# Point mutations in a minibinder against bacterial ATP synthase subunit delta

Target, ATP synthase subunit delta: MSEGAVVQRYAQAIFELGLEAGDLASLTEQIRTMADQWQASRELQVALEDPVVDDARRQALLSEVAERLQIRGTALGALRVMCQRRRLAALPGLARELTRLSDEHHGVLRASVATATALPQQYYATLTNKLESVTGKKVVLEKQEDPSLIGGVVLRIGDTIIDGSIRGRLNQLERRLLAGAAAAQA

Starting binder, 63 residues: DEDRERRKARFRRRFERLERRYRRRGGNPEDRPMLRFLRRMYKLFEEGDDEDDEVMAEFLEPD

This is the structural model for those sequences.
């Protein structure tokens, strides 16, 4: 609902504190780690969001999880505020937005590629090189295996999704990216 | 505009009240990052205008 505005404010605050302290990369990874743990554990979600459990008990659980995940400092401070305000369900969105801010600041294009099975390294290197050539940005390629993709490849860049064979789609992707850059992203 | 300034004044008082409770509980060093984060959130709210109404509502509502 209006989580977008709240998530953006949390992410912007963490982003600015990370820039000031010079630990933005560490903060971003800590938030992503917590979000991953949150998404992977229904038990954690239930325990930290239970409306009848007081804040002291929820904060104690959060501190135990953070210690195991080596989450501390600004990241833990933000998580404690989110816990107090009962906004921990926003963690996945927070991780995405903070990653976006960090990528934008560092000139990084983050893309994911899903295939039924891992492809040869050469295919990933070729894709990375082509994306870097077309965009002029450093590319981080996140690989995923999805057995339900029978003979197909899904490439995601931001909100753009390319579905089809990776060889045929590299040329089409280049044309789409060049057209998008020429249209100006104002 | 008067309504916006009244909302900002209420938010400032609420934030200051939270900060005072925090300090009165002994100023635990583990709480410093939490306070720094809250101060940054407050700064962002003061710099924002229309887009911050939902965020200001979050900070004005009790936990």
């Amino acid at each position: 609902m209006s989580e977008g505005a709240v998530v953006q404010r949390y992410a912007q605050a963490i982003f600015e504190l990370g820039l000031e302290a010079g630990d933005l990369a560490s903060l971003t990874e800590q938030i992503r780690t917590m979000a991953d743990q949150w998404q992977a554990s229904r038990e954690l979600q239930v325990a930290l969001e239970d409306p009848v459990v007081d804040d002291a008990r929820r904060q104690a659980l959060l501190s135990e999880v953070a210690e195991r995940l080596q989450i501390r400092g600004t990241a833990l401070g933000a998580l404690r505020v989110m816990c107090q305000r009962r906004r921990l369900a926003a963690l996945p969105g927070l991780a995405r937005e903070l990653t976006r801010l960090s990528d934008e600041h560092h000139g990084v294009l983050r893309a994911s590629v899903a295939t039924a099975t891992a492809l040869p390294q050469q295919y990933y290197a070729t894709l990375t090189n082509k994306l870097e050539s077309v965009t002029g940005k450093k590319v981080v390629l996140e690989k995923q295996e999805d057995p339900s993709l029978i003979g197909g490849v899904v490439l995601r860049i931001g909100d753009t999704i390319i579905d089809g064979s990776i060889r045929g789609r590299l040329n089409q992707l280049e044309r789409r990216l060049l057209a998008g850059a020429a249209a100006a992203q104002a | 505009d008067e309504d916006r300034e009244r909302r900002k004044a209420r938010f400032r008082r609420r934030f200051e009240r939270l900060e005072r409770r925090y300090r009165r509980r002994g100023g635990n060093p583990e709480d410093r990052p939490m306070l720094r984060f809250l101060r940054r959130m407050y700064k962002l709210f003061e710099e924002g205008d229309d887009e911050d109404d939902e965020v200001m509502a979050e900070f004005l509502e009790p936990d």

The site was a largely helical surface of the target, with a nonpolar patch formed by Y10, A13, I14, L17, A78 and V81. Acidic E16 and E20 and basic R9, R80, R85 and R87 bordered it. Helix 2 of the binder laid M34, F37, L38 and M41 across the patch, while helix 3 lay against the target's N-terminal end and reached R87.

All structures and binding outcomes reported here were predicted by computation, and none was measured. Each trial mutated one binder residue in the incumbent, the best design up to that point.

## Trial 1: R40→W

With R40→W, predicted binding deteriorated sharply. In helix 2, R40 had rested against target A13, E16 and L17 and formed salt bridges with E16 and E20. The mutant could not be placed reliably on the target, so the tryptophan's contacts were unknown. A bulky, neutral ring was probably a poor substitute for a flexible cation beside these carboxylates.

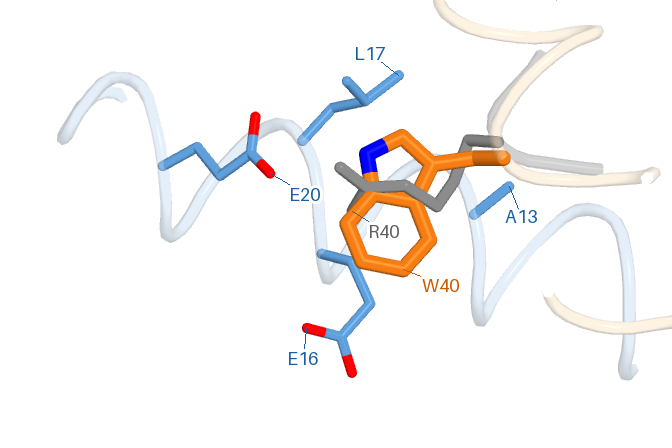
R40→W near target A13, E16, L17 and E20, with the old side chain in gray, the new one in orange and target residues in blue. Only one of the repeated predictions is pictured each time, with dashes for its possible hydrogen bonds; the discussion ignores those that don't recur across predictions.

## Trial 2: E61→D

In the E61→D variant, the binder's modelled hold on the target was essentially unchanged. E61, in the C-terminal loop, had only grazed target R85, whereas the shorter aspartate formed a salt bridge with it. Binder D31 meanwhile lost its salt bridge to target R80, which may have offset the gain. The mutation was not kept.

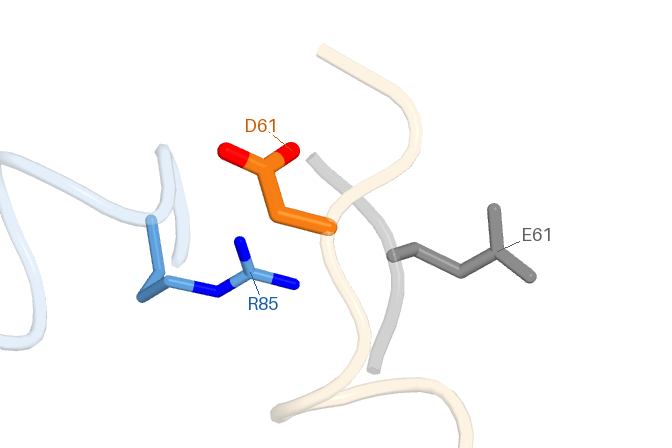
E61→D beside target R85.

## Trial 3: L18→K

Predicted affinity stayed about flat for L18→K. Neither leucine nor lysine at this helix 1 position made lasting contact with the target, which probably explained why added charge mattered so little. The incumbent remained.

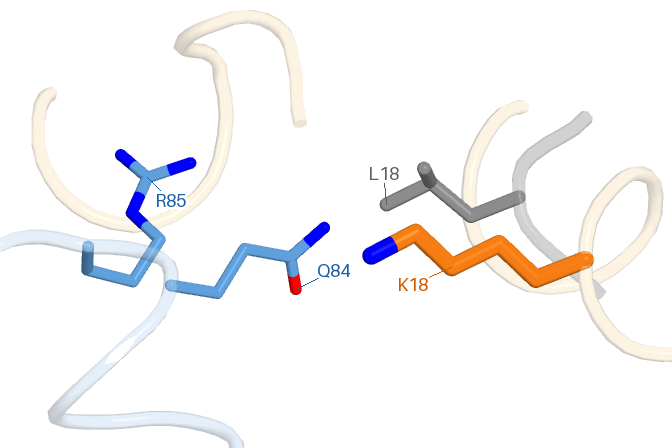
L18→K, shown with target Q84 and R85.

## Trial 4: R40→Y

Once R40→Y was introduced, the design became a weaker binder in the prediction. Tyrosine still lay against target A13, E16 and L17, and it touched and hydrogen-bonded to E20, but the arginine's salt bridges were gone.

Elsewhere, binder R25 paired with target D55 and binder E54 met target M1. However, binder R21 came near the like-charged target R85, and binder E58 lost its hydrogen bond to target Y10. A neutral hydroxyl appeared to replace the positive charge only in part, and the mutation was rejected.

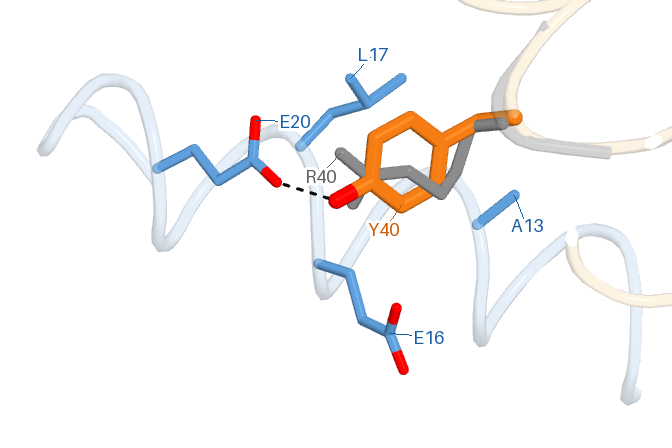
R40→Y with target A13, E16, L17 and E20.

## Trial 5: R40→L

R40→L greatly weakened predicted affinity, and no dependable binding geometry emerged. Leucine could offer neither a charge nor a side-chain hydrogen bond to target E16 and E20. Because it was smaller than arginine, excess bulk alone was unlikely to explain the results at this position. Every replacement had removed the charge, and only tyrosine, with its polar tip, had kept a credible complex. R40 stayed.

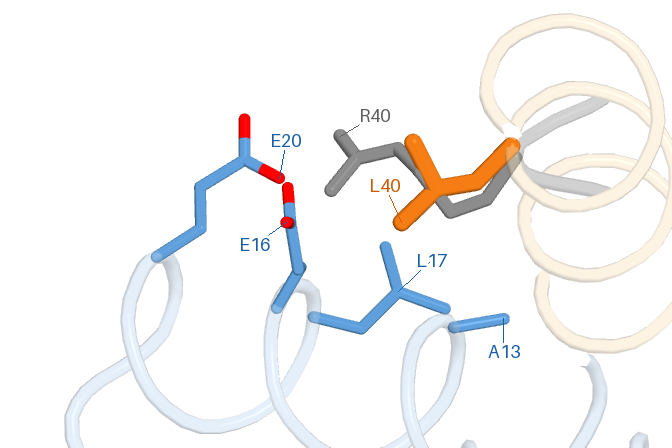
R40→L near target A13, E16, L17 and E20.

## Trial 6: E51→D

For E51→D, computed binding held steady. The mutation shortened an acidic side chain in helix 3, and neither version engaged the target consistently. The incumbent was retained.

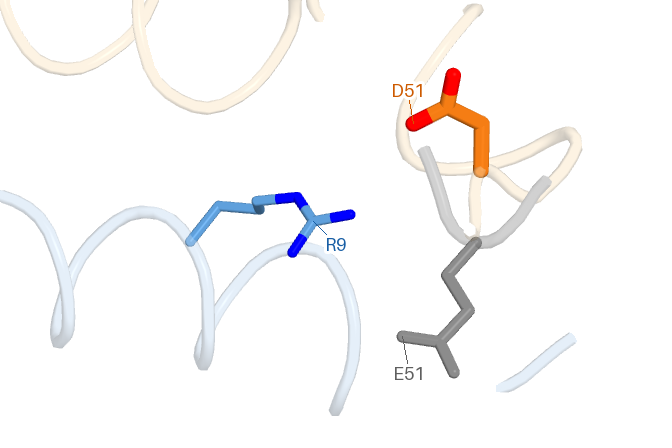
E51→D, shown with target R9.

## Trial 7: E54→T

The E54→T variant was predicted to hold the target about as firmly as the incumbent. E54, in helix 3, had brushed target S2, and threonine brushed V6 instead, while binder V55 lost contact with target A5. These marginal contacts seemed to contribute little, and the mutation was set aside.

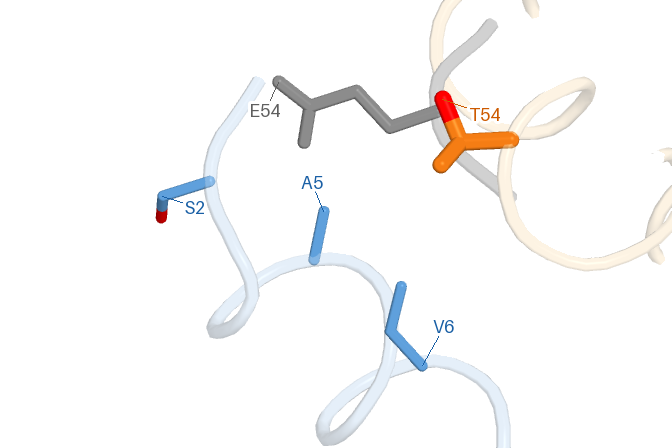
E54→T with target S2, A5 and V6.

## Trial 8: F45→A

Modelled affinity remained roughly level with F45→A. The helix 2 phenylalanine had leaned on target R9, and alanine made no persistent contact. An aromatic ring can interact favorably with arginine, but this pairing was apparently dispensable. With no gain, the incumbent stood.

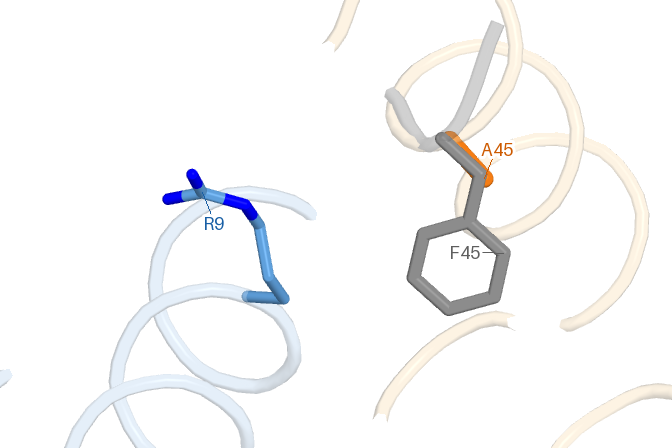
F45→A beside target R9.

## Trial 9: L44→K

L44→K made the design a weaker predicted binder. In helix 2, leucine had covered target Q12 and A13. Lysine kept Q12, lost A13, and gained a salt bridge to E16 and a hydrogen bond to R9 involving the backbone. Binder R40, however, stopped packing against E16.

The new polar contacts seemed not to repay the loss of nonpolar coverage, and the lysine may have competed with R40 for the same glutamate. L44 was retained.

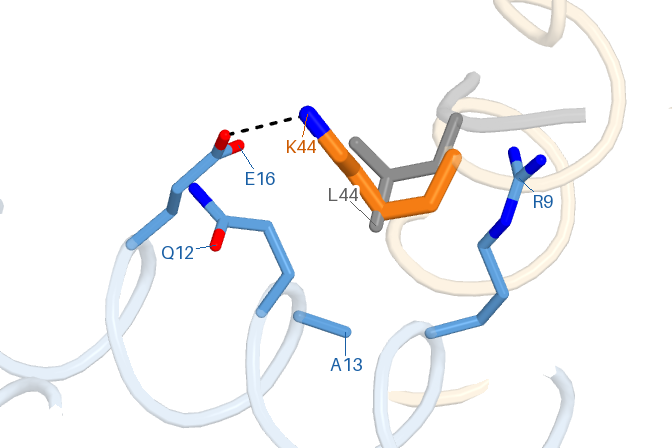
L44→K with target R9, Q12, A13 and E16.

## Trial 10: P33→N

P33→N improved predicted affinity for the target. Proline and asparagine both sat against target G73, so the local contact did not explain the gain. The differences lay elsewhere: binder F59 settled against target Y10 and V81, while the salt bridge from binder D31 to R80 and the hydrogen bond from binder E58 to Y10 disappeared.

Proline restricts the backbone, and replacing it in helix 2 may have let the binder seat differently. The P33→N design became the incumbent.

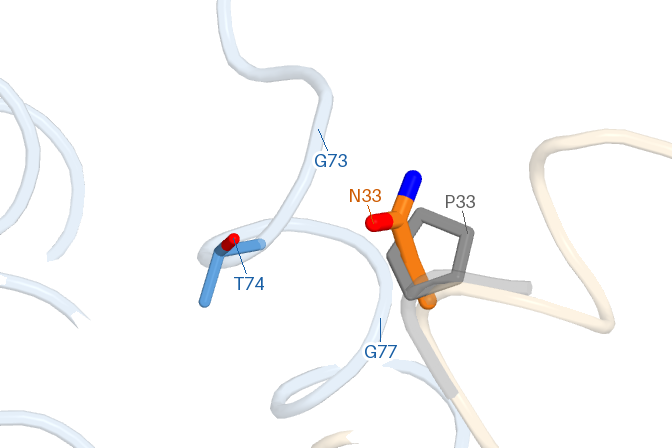
P33→N with target G73, T74 and G77.

## Trial 11: F59→L

With F59→L, computed binding improved by a large margin. In helix 3, phenylalanine had contacted target Y10 and V81 and made a backbone hydrogen bond to R85. Leucine kept only the Y10 contact, and binder V55 lost touch with target V6.

These losses did not account for the improvement. One possibility was that a smaller, more flexible nonpolar side chain fitted beside Y10 better than a rigid ring. P33→N/F59→L was carried forward.

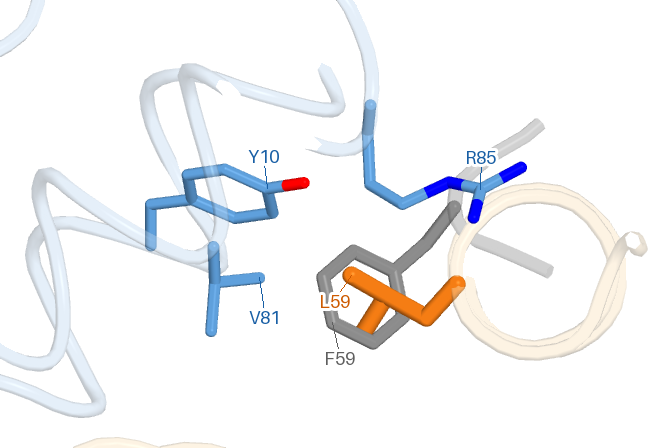
F59→L with target Y10, V81 and R85.

## Trial 12: R36→W

In the R36→W variant, the predicted hold on the target was weaker. In the incumbent, R36 of helix 2 lay along target L17 and hydrogen-bonded to T74. Tryptophan lost that bond and only skimmed L17. The position appeared to suit a long, flexible chain with a polar end, and arginine was kept.

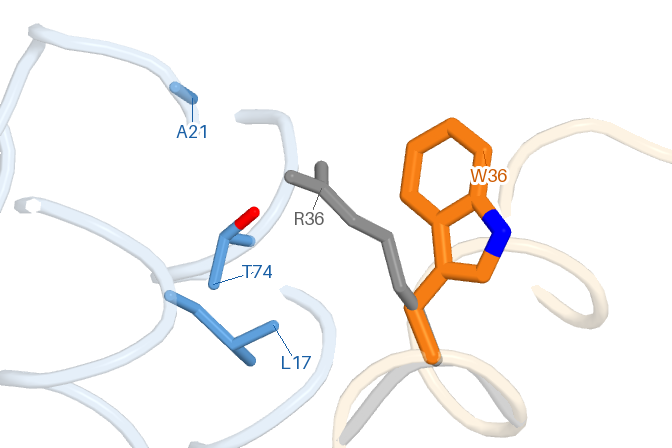
R36→W with target L17, A21 and T74.

## Trial 13: E51→D

Predicted affinity was again about flat for E51→D, now tested in the P33→N/F59→L background. Here E51 reached target A5, and the shorter aspartate lost that contact at little apparent cost. The incumbent was unchanged.

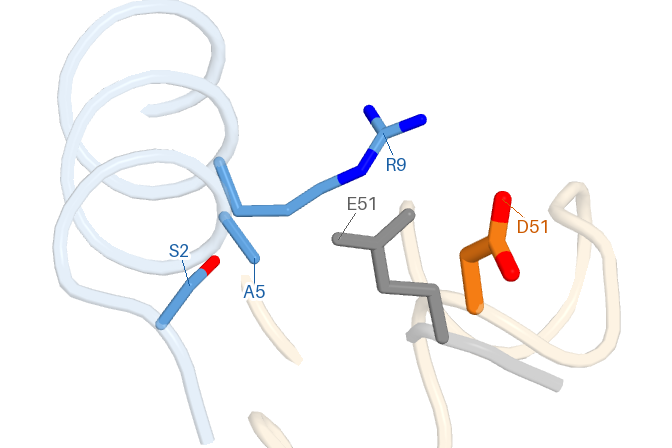
E51→D with target S2, A5 and R9.

## Trial 14: E30→A

With E30→A in place, the design was predicted to bind neither appreciably more tightly nor more weakly. Alanine still touched target R80 from helix 2 but could not keep the glutamate's salt bridge. Ion pairs at an interface's edge compete with water, which may explain the small effect. The mutation was not adopted.

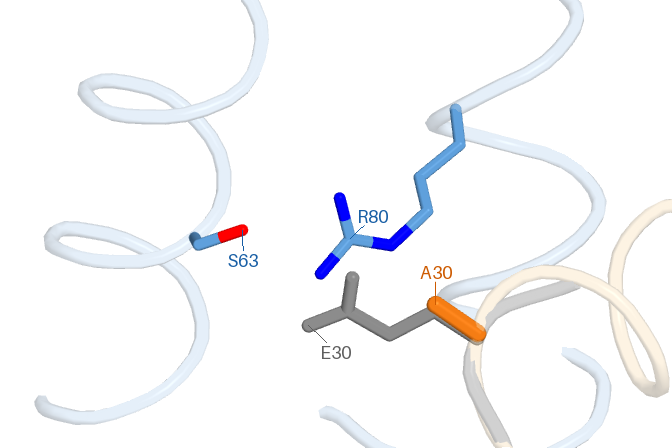
E30→A with target S63 and R80.

## Trial 15: L59→A

L59→A severely weakened predicted affinity. Alanine still touched target Y10 and added a backbone hydrogen bond to it. Binder V55 and M56 gained contacts with target V6 and R9, respectively, and binder E58 gained a backbone hydrogen bond to R87.

The added contacts did not explain the decline. Together with the phenylalanine result, it suggested a size optimum, with alanine too small to fill the space beside Y10. L59 was retained.

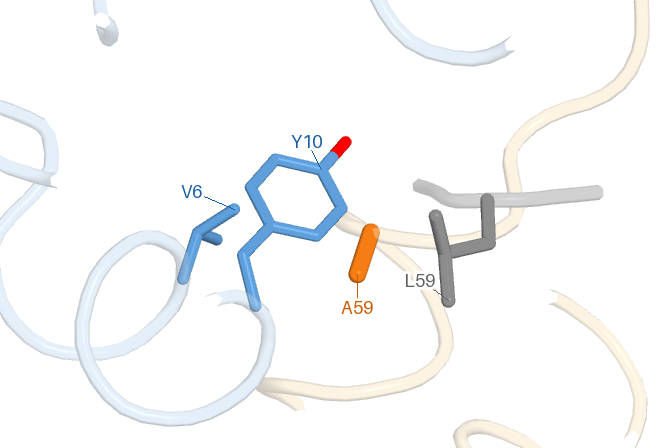
L59→A with target V6 and Y10, with the previous binder superimposed on the new pose.

## Final design

The best design was P33→N/F59→L. Its interface was modelled with confidence, and its predicted binding was far better than that of the starting binder.

Final sequence: DEDRERRKARFRRRFERLERRYRRRGGNPEDRNMLRFLRRMYKLFEEGDDEDDEVMAELLEPD

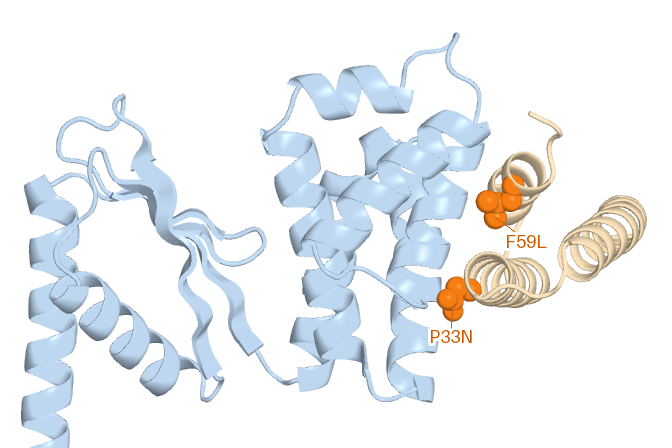
The final complex, with the target in pale blue, the binder in pale orange and the side chains that differ from the start as orange spheres.

## What the predictions favored

The modelled interface centered on binder M34, F37, L38 and M41, which covered the target's nonpolar patch but were never mutated. Around them, the predictions favored arginine at binder position 40, facing target E16 and E20, and a medium-sized aliphatic residue at 59, against Y10. They also preferred leucine to lysine at 44, over Q12 and A13; arginine to tryptophan at 36, by L17 and T74; and asparagine to proline at 33, by G73.

Binder positions 18, 30, 45, 51, 54 and 61 tolerated the mutations tried, and gaining or losing a peripheral salt bridge was a poor guide to the outcome. The predictions argued chiefly against removing the positive charge at 40 or shrinking 59 to alanine, and also against a large ring at 36 or 59 and a lysine at 44.